The target is the probable chemoreceptor glutamine deamidase CheD from Pseudomonadota.

Target sequence: MNEFTNNPPRKVPIRRTDTERVQVGDLYDGVRRYYDQNMELTVVKLMTGDCYFTVEPREMLVTILGSCISVCLRDPETKIGGMNHILLPGENNLKLQKGDPGYSTRFGAFAMEELINGMLKLGASKNRMEAKVFGGGNVIESSTAIGTKNINFAKDFLIQEKIPIVSEDVGGDTARRLHFFPETGKAMIRKLKRKEDLVILEKEREYQERIKSKFEVKPDPEVELF

Starting binder sequence: MKEQLREFLEELKETLKDLEIYDPDNPDEDSINGGWIPVLPIYPEIRDEDGNPINFARVPAEGRLDEEQKEKFKRKLEEAIRKVEEMLRQ

Structure prediction before any mutation:
Amino acid sequence: MNEFTNNPPRKVPIRRTDTERVQVGDLYDGVRRYYDQNMELTVVKLMTGDCYFTVEPREMLVTILGSCISVCLRDPETKIGGMNHILLPGENNLKLQKGDPGYSTRFGAFAMEELINGMLKLGASKNRMEAKVFGGGNVIESSTAIGTKNINFAKDFLIQEKIPIVSEDVGGDTARRLHFFPETGKAMIRKLKRKEDLVILEKEREYQERIKSKFEVKPDPEVELF
Amino acid sequence: MKEQLREFLEELKETLKDLEIYDPDNPDEDSINGGWIPVLPIYPEIRDEDGNPINFARVPAEGRLDEEQKEKFKRKLEEAIRKVEEMLRQ
């Protein structure tokens, strides 16, 4: 394929918005975004807390979901699309005032707004966006409500924002690998074997501890929220 | 409207092709065609003969399509393709 097209490794120009703060929660360099010779497309790996959106053709967004939820958004007219990877933190206080959606909900809303606003800045239109929702598995018994909480948040948010959910694969008791193609809107999943669940659980625990620590020490609004 | 239908038709046909090479027992983790299950949209405008939106196969809890599930998915794809092609002729 590359020889017939005289197609060097696809090097998508990294605009400063693409590498600076547009992908909130992504502190990595271009290692997470690379051209795959076999697939002849650019692979973008999202970790927990990451957000990515693009207008470029031939990009595949990849993530692995335990109890986390990913929302894939696409504007079919402009072919602008993106994906996030959300793990909601626990509530710090069960007795919230009326009208206060709670810390967990505000955290998730911020993550969703970053994806939506990023796509709008590229030229997408909110009233054309379609959503696909994946994840929220209950991969361990001690986290019984975490997956369900993530699913409910994502669905409630999308309903409130009037963004239709056109497909989903959520819940269950295993982790998932997800490939999303913003240009076409195609989404593909593969459920993982049980031993791979343990690796996913460890990564989720590390993320939860990291965001807990960040919130306890920082008043600065520029510190990343997850 | 017709452009979105053409795009969806292409996705349906590509999915049918991917299903022919689906291998859940030996997935090529670097290949979009090996061992992966496409998750297609459900549009309320695209309906079966009973008037229900065509609902494609969901990824089962076991994480793999068996032969019966694969054939059911194939039938739903073919039905959706026929319906979308019919809609495009109007």

Every structure and outcome here comes from computed predictions of the interface, and no affinity has been measured.

The binder bearing Trp36Asn and Pro41Ile is predicted to engage the target far less tightly than the template, meaning the best design so far (here, the starting binder). Both positions lie in a binder loop. In the template, Trp36 spreads over the target's Arg177, Leu178, His179, Met188, Ile189 and Arg190, while Pro41 rests against target Val166. The mutant cannot be placed on the target reliably. A small, polar asparagine probably covers that broad patch poorly, and losing proline may loosen the loop, but the two effects cannot be separated.

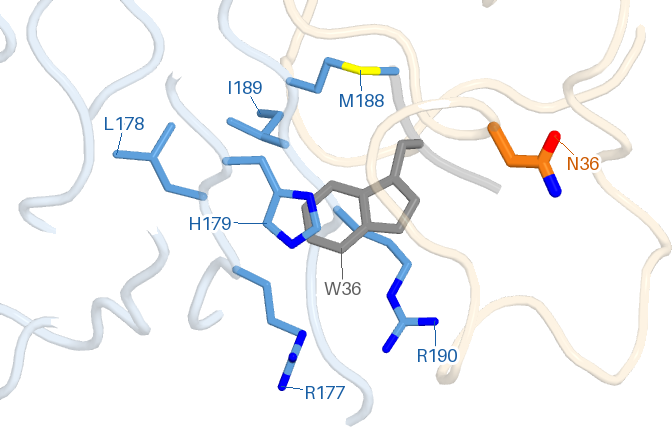
Trp36Asn, with the mutant laid onto the template's pose near target Arg177, His179, Met188 and Arg190; in the close-ups the old side chain is gray, the new one orange and the target's residues blue. Throughout, dashed lines are the polar contacts of just the one model drawn; only those that persist from model to model count as bonds in the text.

For the mutation Ile32Val, predicted binding is weakened relative to the template. Binder Ile32 is a loop residue with no consistent target contact, yet removing a single methyl group leaves the binding pose uncertain. The contacts do not explain this result.

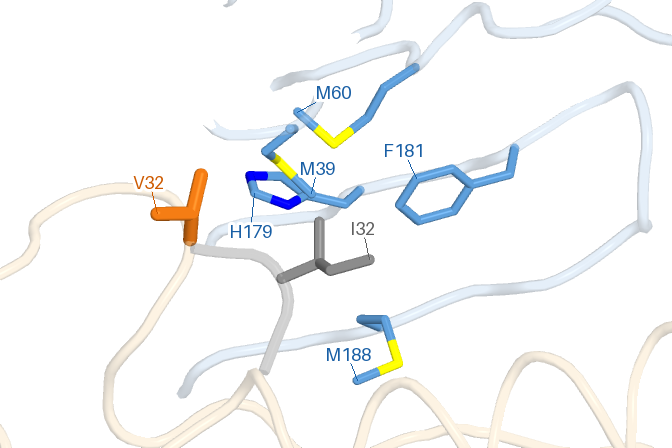
Ile32Val, with target Met39, Met60, His179, Phe181 and Met188.

The model suggests that Glu14Pro with Ile37Glu leaves affinity for the target much lower than before. In the template, Glu14 on the binder's first helix forms a salt bridge with target Lys186, and the backbone of loop residue Ile37 hydrogen-bonds to that of target Ile189. No dependable pose emerges for the mutant. Proline removes the charge and tends to break helices, while glutamate puts a charge beside a hydrophobic stretch of the target, so either could be responsible.

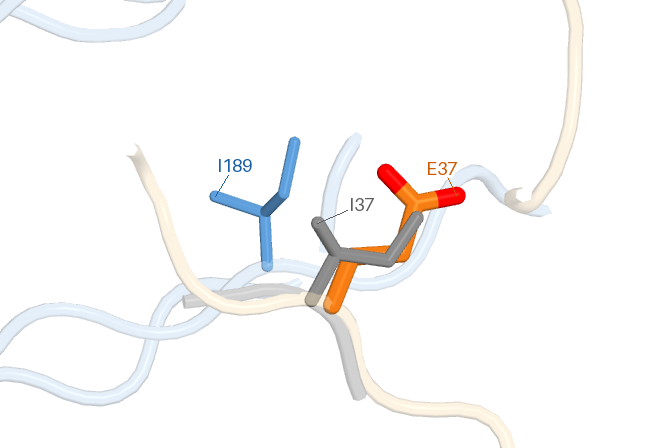
Ile37Glu, with target Ile189.

With Ile37Met and Ala61Tyr, the modelled complex seems more loosely bound. Binder Ile37 supplies the backbone bond to target Ile189, and Ala61, also in a loop, only grazes target Thr174 and Lys191. The mutant's placement is uncertain. Methionine can make the same backbone bond but lacks the beta branch that favors an extended chain, and tyrosine is much bulkier than alanine. Neither is tested alone.

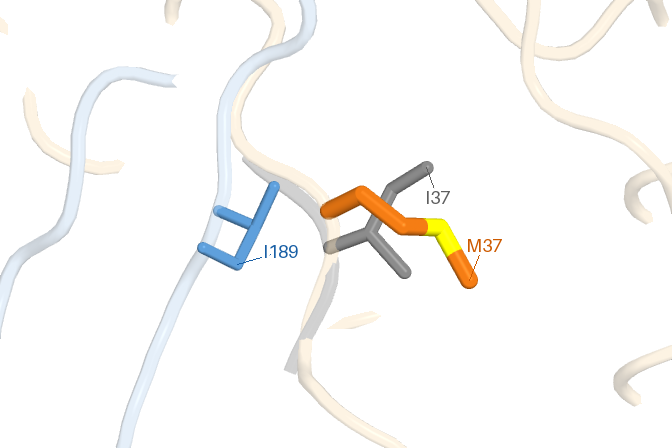
Ile37Met, with target Ile189.

The binder bearing Ile42Gly is predicted to hold the target less tightly than the template does. Binder Ile42 sits in a loop and pairs with target Val166 through a backbone hydrogen bond. Glycine keeps the atoms needed for that bond, but the model finds no settled pose for the mutant. Added flexibility may make the pairing harder to maintain.

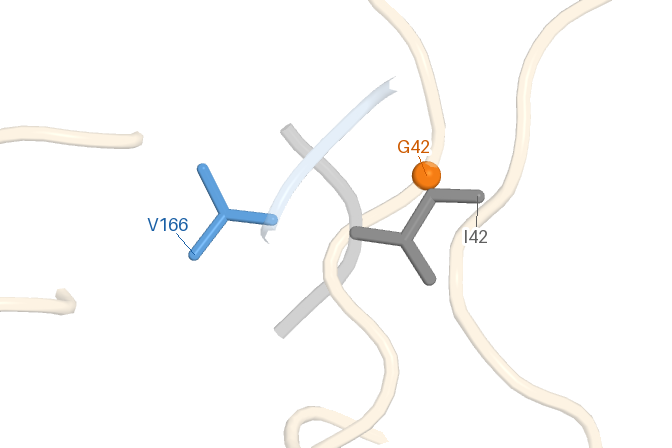
Ile42Gly, with target Val166.

For Gly35Ala, the prediction is greatly weakened binding relative to the template. Binder Gly35 makes only glancing contact with target Arg190, and with alanine there the binder is no longer placed with confidence. So light a contact hardly explains the loss. The loop may need a backbone shape, or a close fit, that only glycine allows.

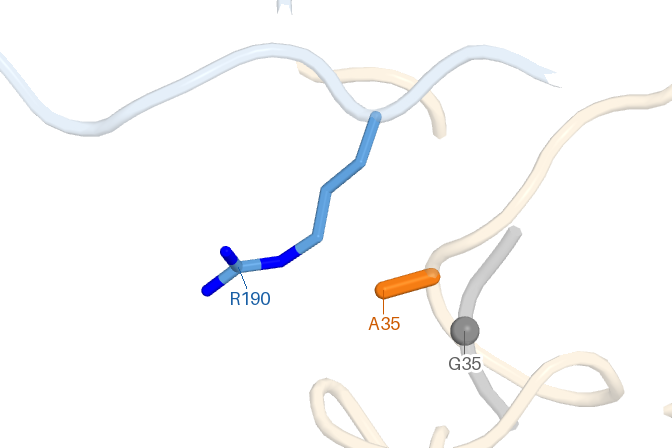
Gly35Ala, with target Arg190.

The model suggests that Pro38Val leaves affinity far lower than before. Binder Pro38 lies against target Met188, in the loop segment that runs along a target strand. Valine is similarly small and nonpolar, yet the mutant has no reliable pose. This suggests that the ring's shape and its restraint on the backbone matter more than hydrophobicity alone.

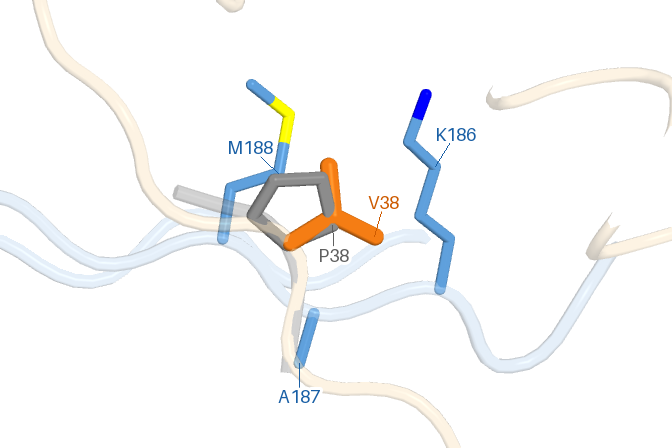
Pro38Val, with target Lys186, Ala187 and Met188.

With Trp36Phe, the modelled complex seems more tightly bound. Binder Phe36 gives up tryptophan's contact with target Leu178 but still lies against Arg177, His179, Met188, Ile189 and Arg190. The patch apparently suits a hydrophobic group more compact than an indole, perhaps because the loop seats more easily around it. This mutant becomes the template.

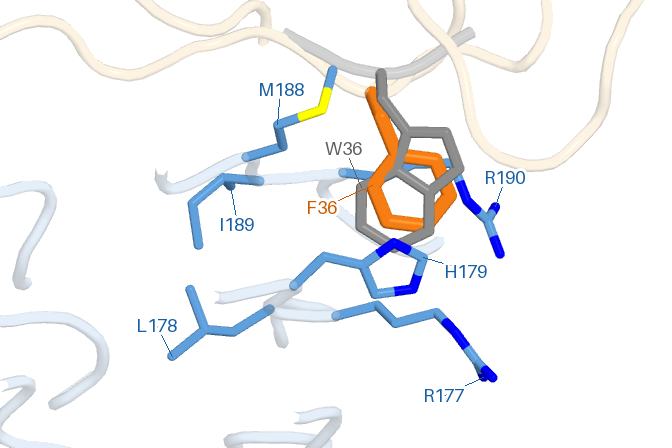
Trp36Phe, with target Arg177, Leu178, His179, Met188, Ile189 and Arg190.

The binder bearing Asp18Glu and Phe36Leu is predicted to engage the target more tightly than the template does. On the binder's first helix, Asp18 only brushes target Lys186, whereas the longer Glu18 reaches it and forms a salt bridge. Leu36 keeps the contacts with target His179, Met188, Ile189 and Arg190 but leaves Arg177, which now forms a salt bridge with binder Asp30. The smaller side chain may make room for that pairing, though the gain cannot be assigned to either mutation alone. Both are carried into the template.

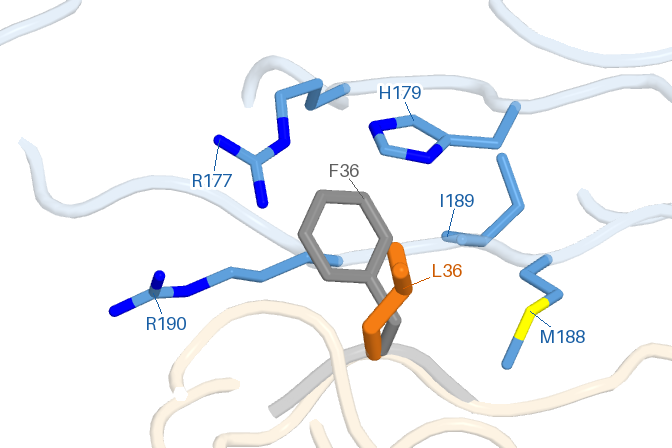
Phe36Leu, with target Arg177, His179, Met188, Ile189 and Arg190.

For Val59Glu, computed binding is weakened relative to the template. Binder Val59, in a loop, nestles against target Asp169, Ile189 and Lys191, while Glu59 makes no lasting contact. The backbone hydrogen bonds from binder Val39 and Leu40 to target Ser167 also disappear. Although a lysine is nearby, glutamate probably fits this partly nonpolar site poorly and may be repelled by Asp169.

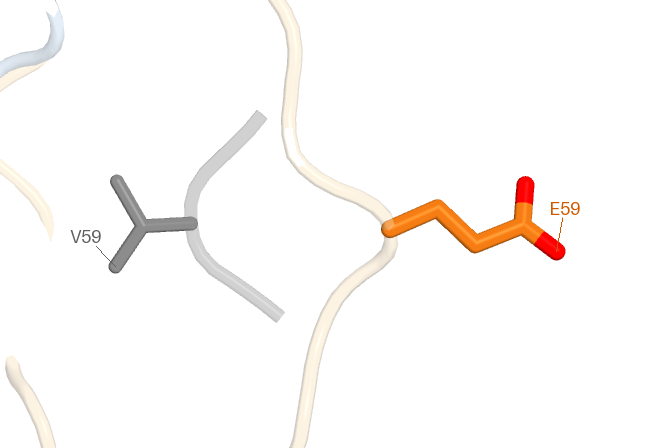
Val59Glu, with the template laid onto the mutant's pose and no target residue close enough to be drawn.

The model suggests that Leu36Trp with Ala61Asp leaves affinity lower than before. Binder Trp36 regains contact with target Arg177 and Leu178, but the salt bridge from binder Asp30 to Arg177 is lost. Asp61 turns alanine's faint contact with target Lys191 into a salt bridge, while also coming close to the like-charged target Asp173. Tryptophan is a plausible culprit, given the earlier gain from replacing it, but this pair alone cannot settle the matter.

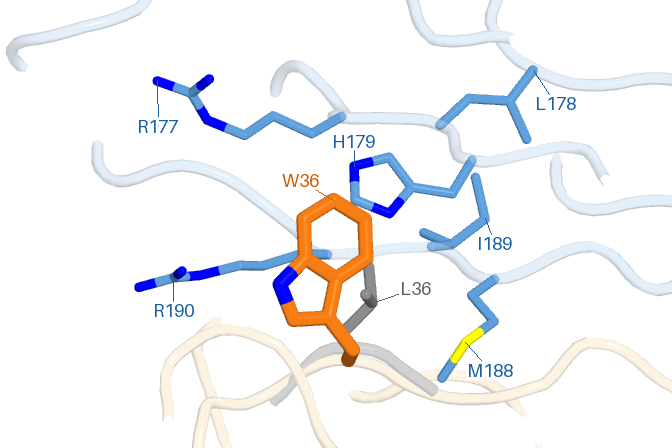
Leu36Trp, with target Arg177, Leu178, His179, Met188, Ile189 and Arg190.

With Tyr43Lys, the predicted complex seems more loosely bound. The binder's loop residue Tyr43 hydrogen-bonds to target Glu130 and leans on Val166. Lys43 keeps the Val166 contact but forms no salt bridge to replace the hydrogen bond. Binder Pro41 also loses touch with Val166, and binder Asp30 now meets target His179 and sits near the like-charged target Asp36. A rigid ring with a hydroxyl seems to suit this spot better than a flexible positive chain.

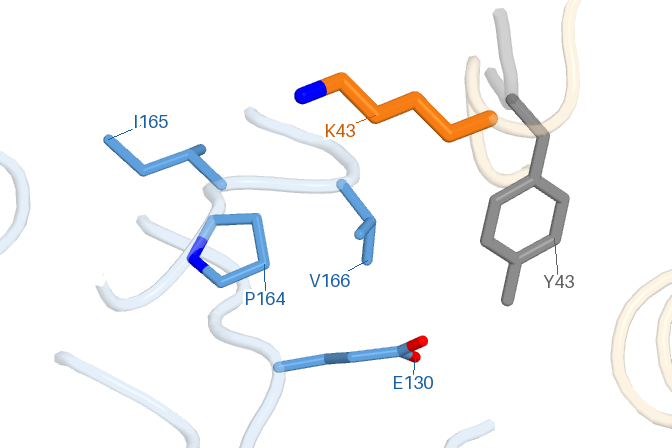
Tyr43Lys, with target Glu130, Pro164, Ile165 and Val166.

The binder bearing Pro38Ser and Val39Pro is expected to engage the target far less tightly than the template does. In the template, Pro38 contacts target Lys186 and Met188. Binder Val39 sits against target Phe134 and Ile189, and its backbone hydrogen-bonds to Ser167 and to the backbone of Ala187. The mutant yields no trustworthy pose. Proline at 39 has no amide hydrogen to donate, and serine removes the ring at 38, whose replacement was already costly, so both may contribute.

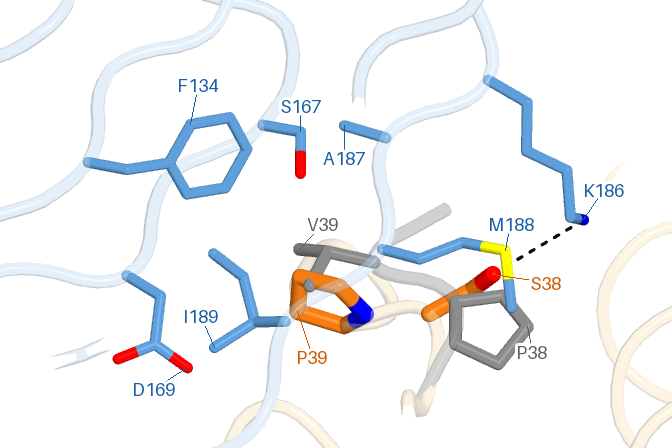
Val39Pro and Pro38Ser, with target Phe134, Ser167, Asp169, Lys186, Ala187, Met188 and Ile189.

For Gly35Phe with Tyr43Arg, predicted binding is greatly weakened relative to the template. Binder Gly35 lies just within reach of target Ile189 and Arg190, and Tyr43 contacts target Glu130 and Val166. The model cannot place the mutant with confidence. The result agrees with the earlier losses from adding a side chain at 35 and a positive charge at 43, though each mutation's share is unknown.

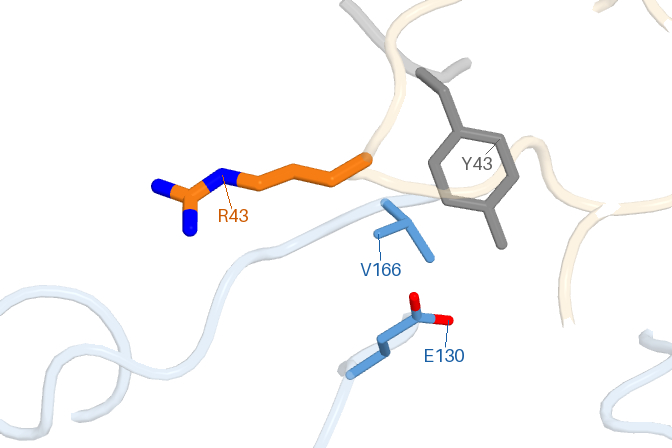
Tyr43Arg, with the mutant laid onto the template's pose near target Glu130 and Val166.

The model suggests that Leu40His leaves affinity lower than before. The backbone of binder Leu40 hydrogen-bonds to target Ser167, whereas His40 only skims Val166 and Ser167. Binder Tyr43 loses its contact with Val166, and a new contact between binder Glu11 and target Lys186 does not compensate. Since the lost hydrogen bond belongs to the backbone, the ring probably acts by shifting the loop.

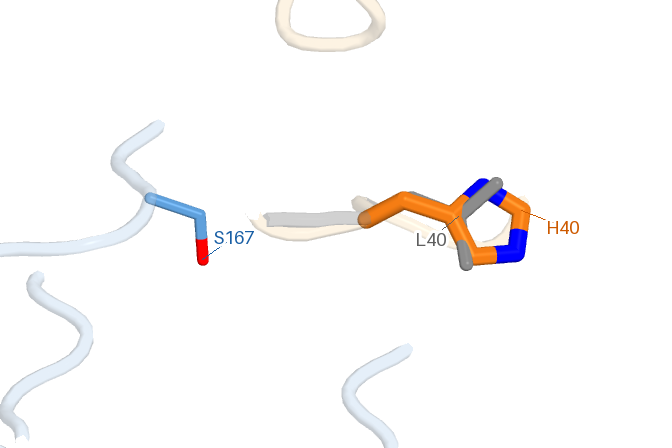
Leu40His, with target Ser167.

With Leu40Trp and Val59Phe, the modelled complex seems more loosely bound. Binder Trp40 loses the backbone bond to target Ser167, as does its neighbor Val39. Phe59 keeps only a faint contact with target Lys191, giving up Asp169 and Ile189. The salt bridges from binder Glu7 to target Arg74 and from binder Glu18 to target Lys186 also go, while binder Asp30 and Ala57 pick up contacts with target His179 and Asp169, respectively. The larger rings may push the binder out of position, but neither can be singled out.

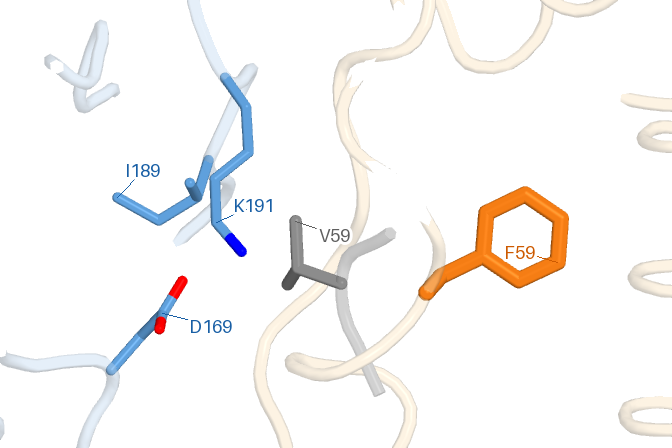
Val59Phe, with target Asp169, Ile189 and Lys191.

The binder bearing Ala61Asp is predicted to engage the target more tightly than the template does. Where binder Ala61 hardly meets target Thr174 and Lys191, Asp61 forms a salt bridge with Lys191. That likely outweighs a new approach of binder Arg64 to the like-charged target Arg190. Because Ala61Asp helps alone on the same template, the earlier loss when it was paired with Leu36Trp points to the tryptophan. The mutation is kept.

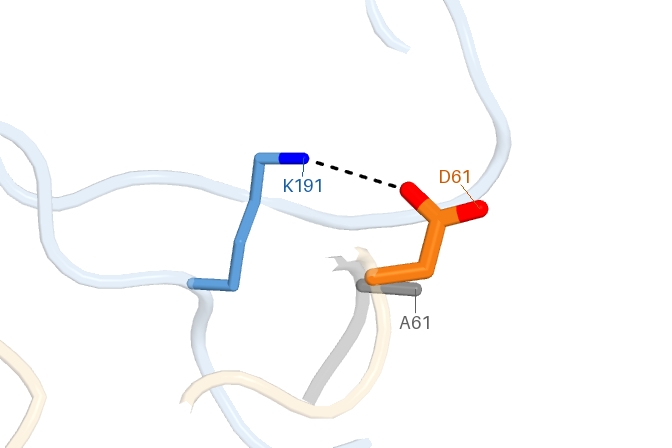
Ala61Asp, with target Lys191.

This last mutant is the best design overall. It differs from the start by Asp18Glu, Trp36Leu and Ala61Asp, has a confidently modelled interface, and is predicted to bind far more tightly than the starting binder.

Final binder sequence: MKEQLREFLEELKETLKELEIYDPDNPDEDSINGGLIPVLPIYPEIRDEDGNPINFARVPDEGRLDEEQKEKFKRKLEEAIRKVEEMLRQ

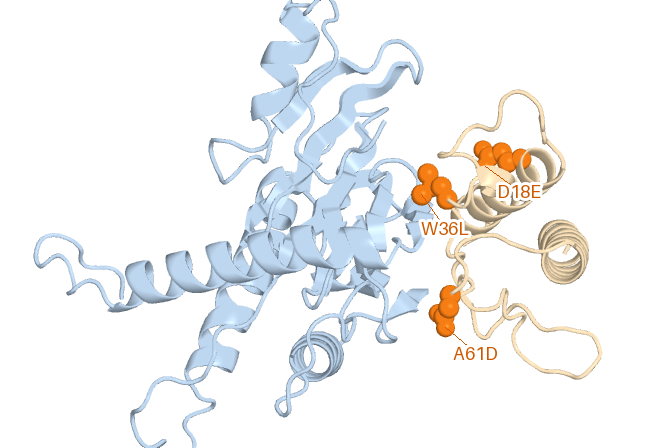
The whole final complex, with the target in pale blue, the binder in pale orange and the side chains that differ from the start as orange spheres.

Against CheD, the predictions favor a binder whose loop at positions 36 to 43 lies along the target's strands, making backbone hydrogen bonds to target Ile189, Ala187, Ser167 and Val166. Binder position 36 does best with a compact hydrophobic side chain over target His179, Met188, Ile189 and Arg190, with leucine in the best design. Binder Gly35, Pro38, Leu40 and Ile42 are best kept, as is Ile32 for less clear reasons. Ile37, Val39 and Pro41 also line the interface, but were only changed in pairs. Position 43 favors tyrosine, which reaches both target Glu130 and Val166, and position 59 favors the small, nonpolar valine beside target Ile189.

Around this core, the predictions favor acidic binder residues facing the target's basic ones: Glu7 to Arg74, Glu18 to Lys186, Asp30 to Arg177 and Asp61 to Lys191. They disfavor tryptophan at binder position 36, the side chains tried at 35, rings at 40, a positive charge at 43, glutamate at 59, and changes likely to disturb the loop's backbone pairing.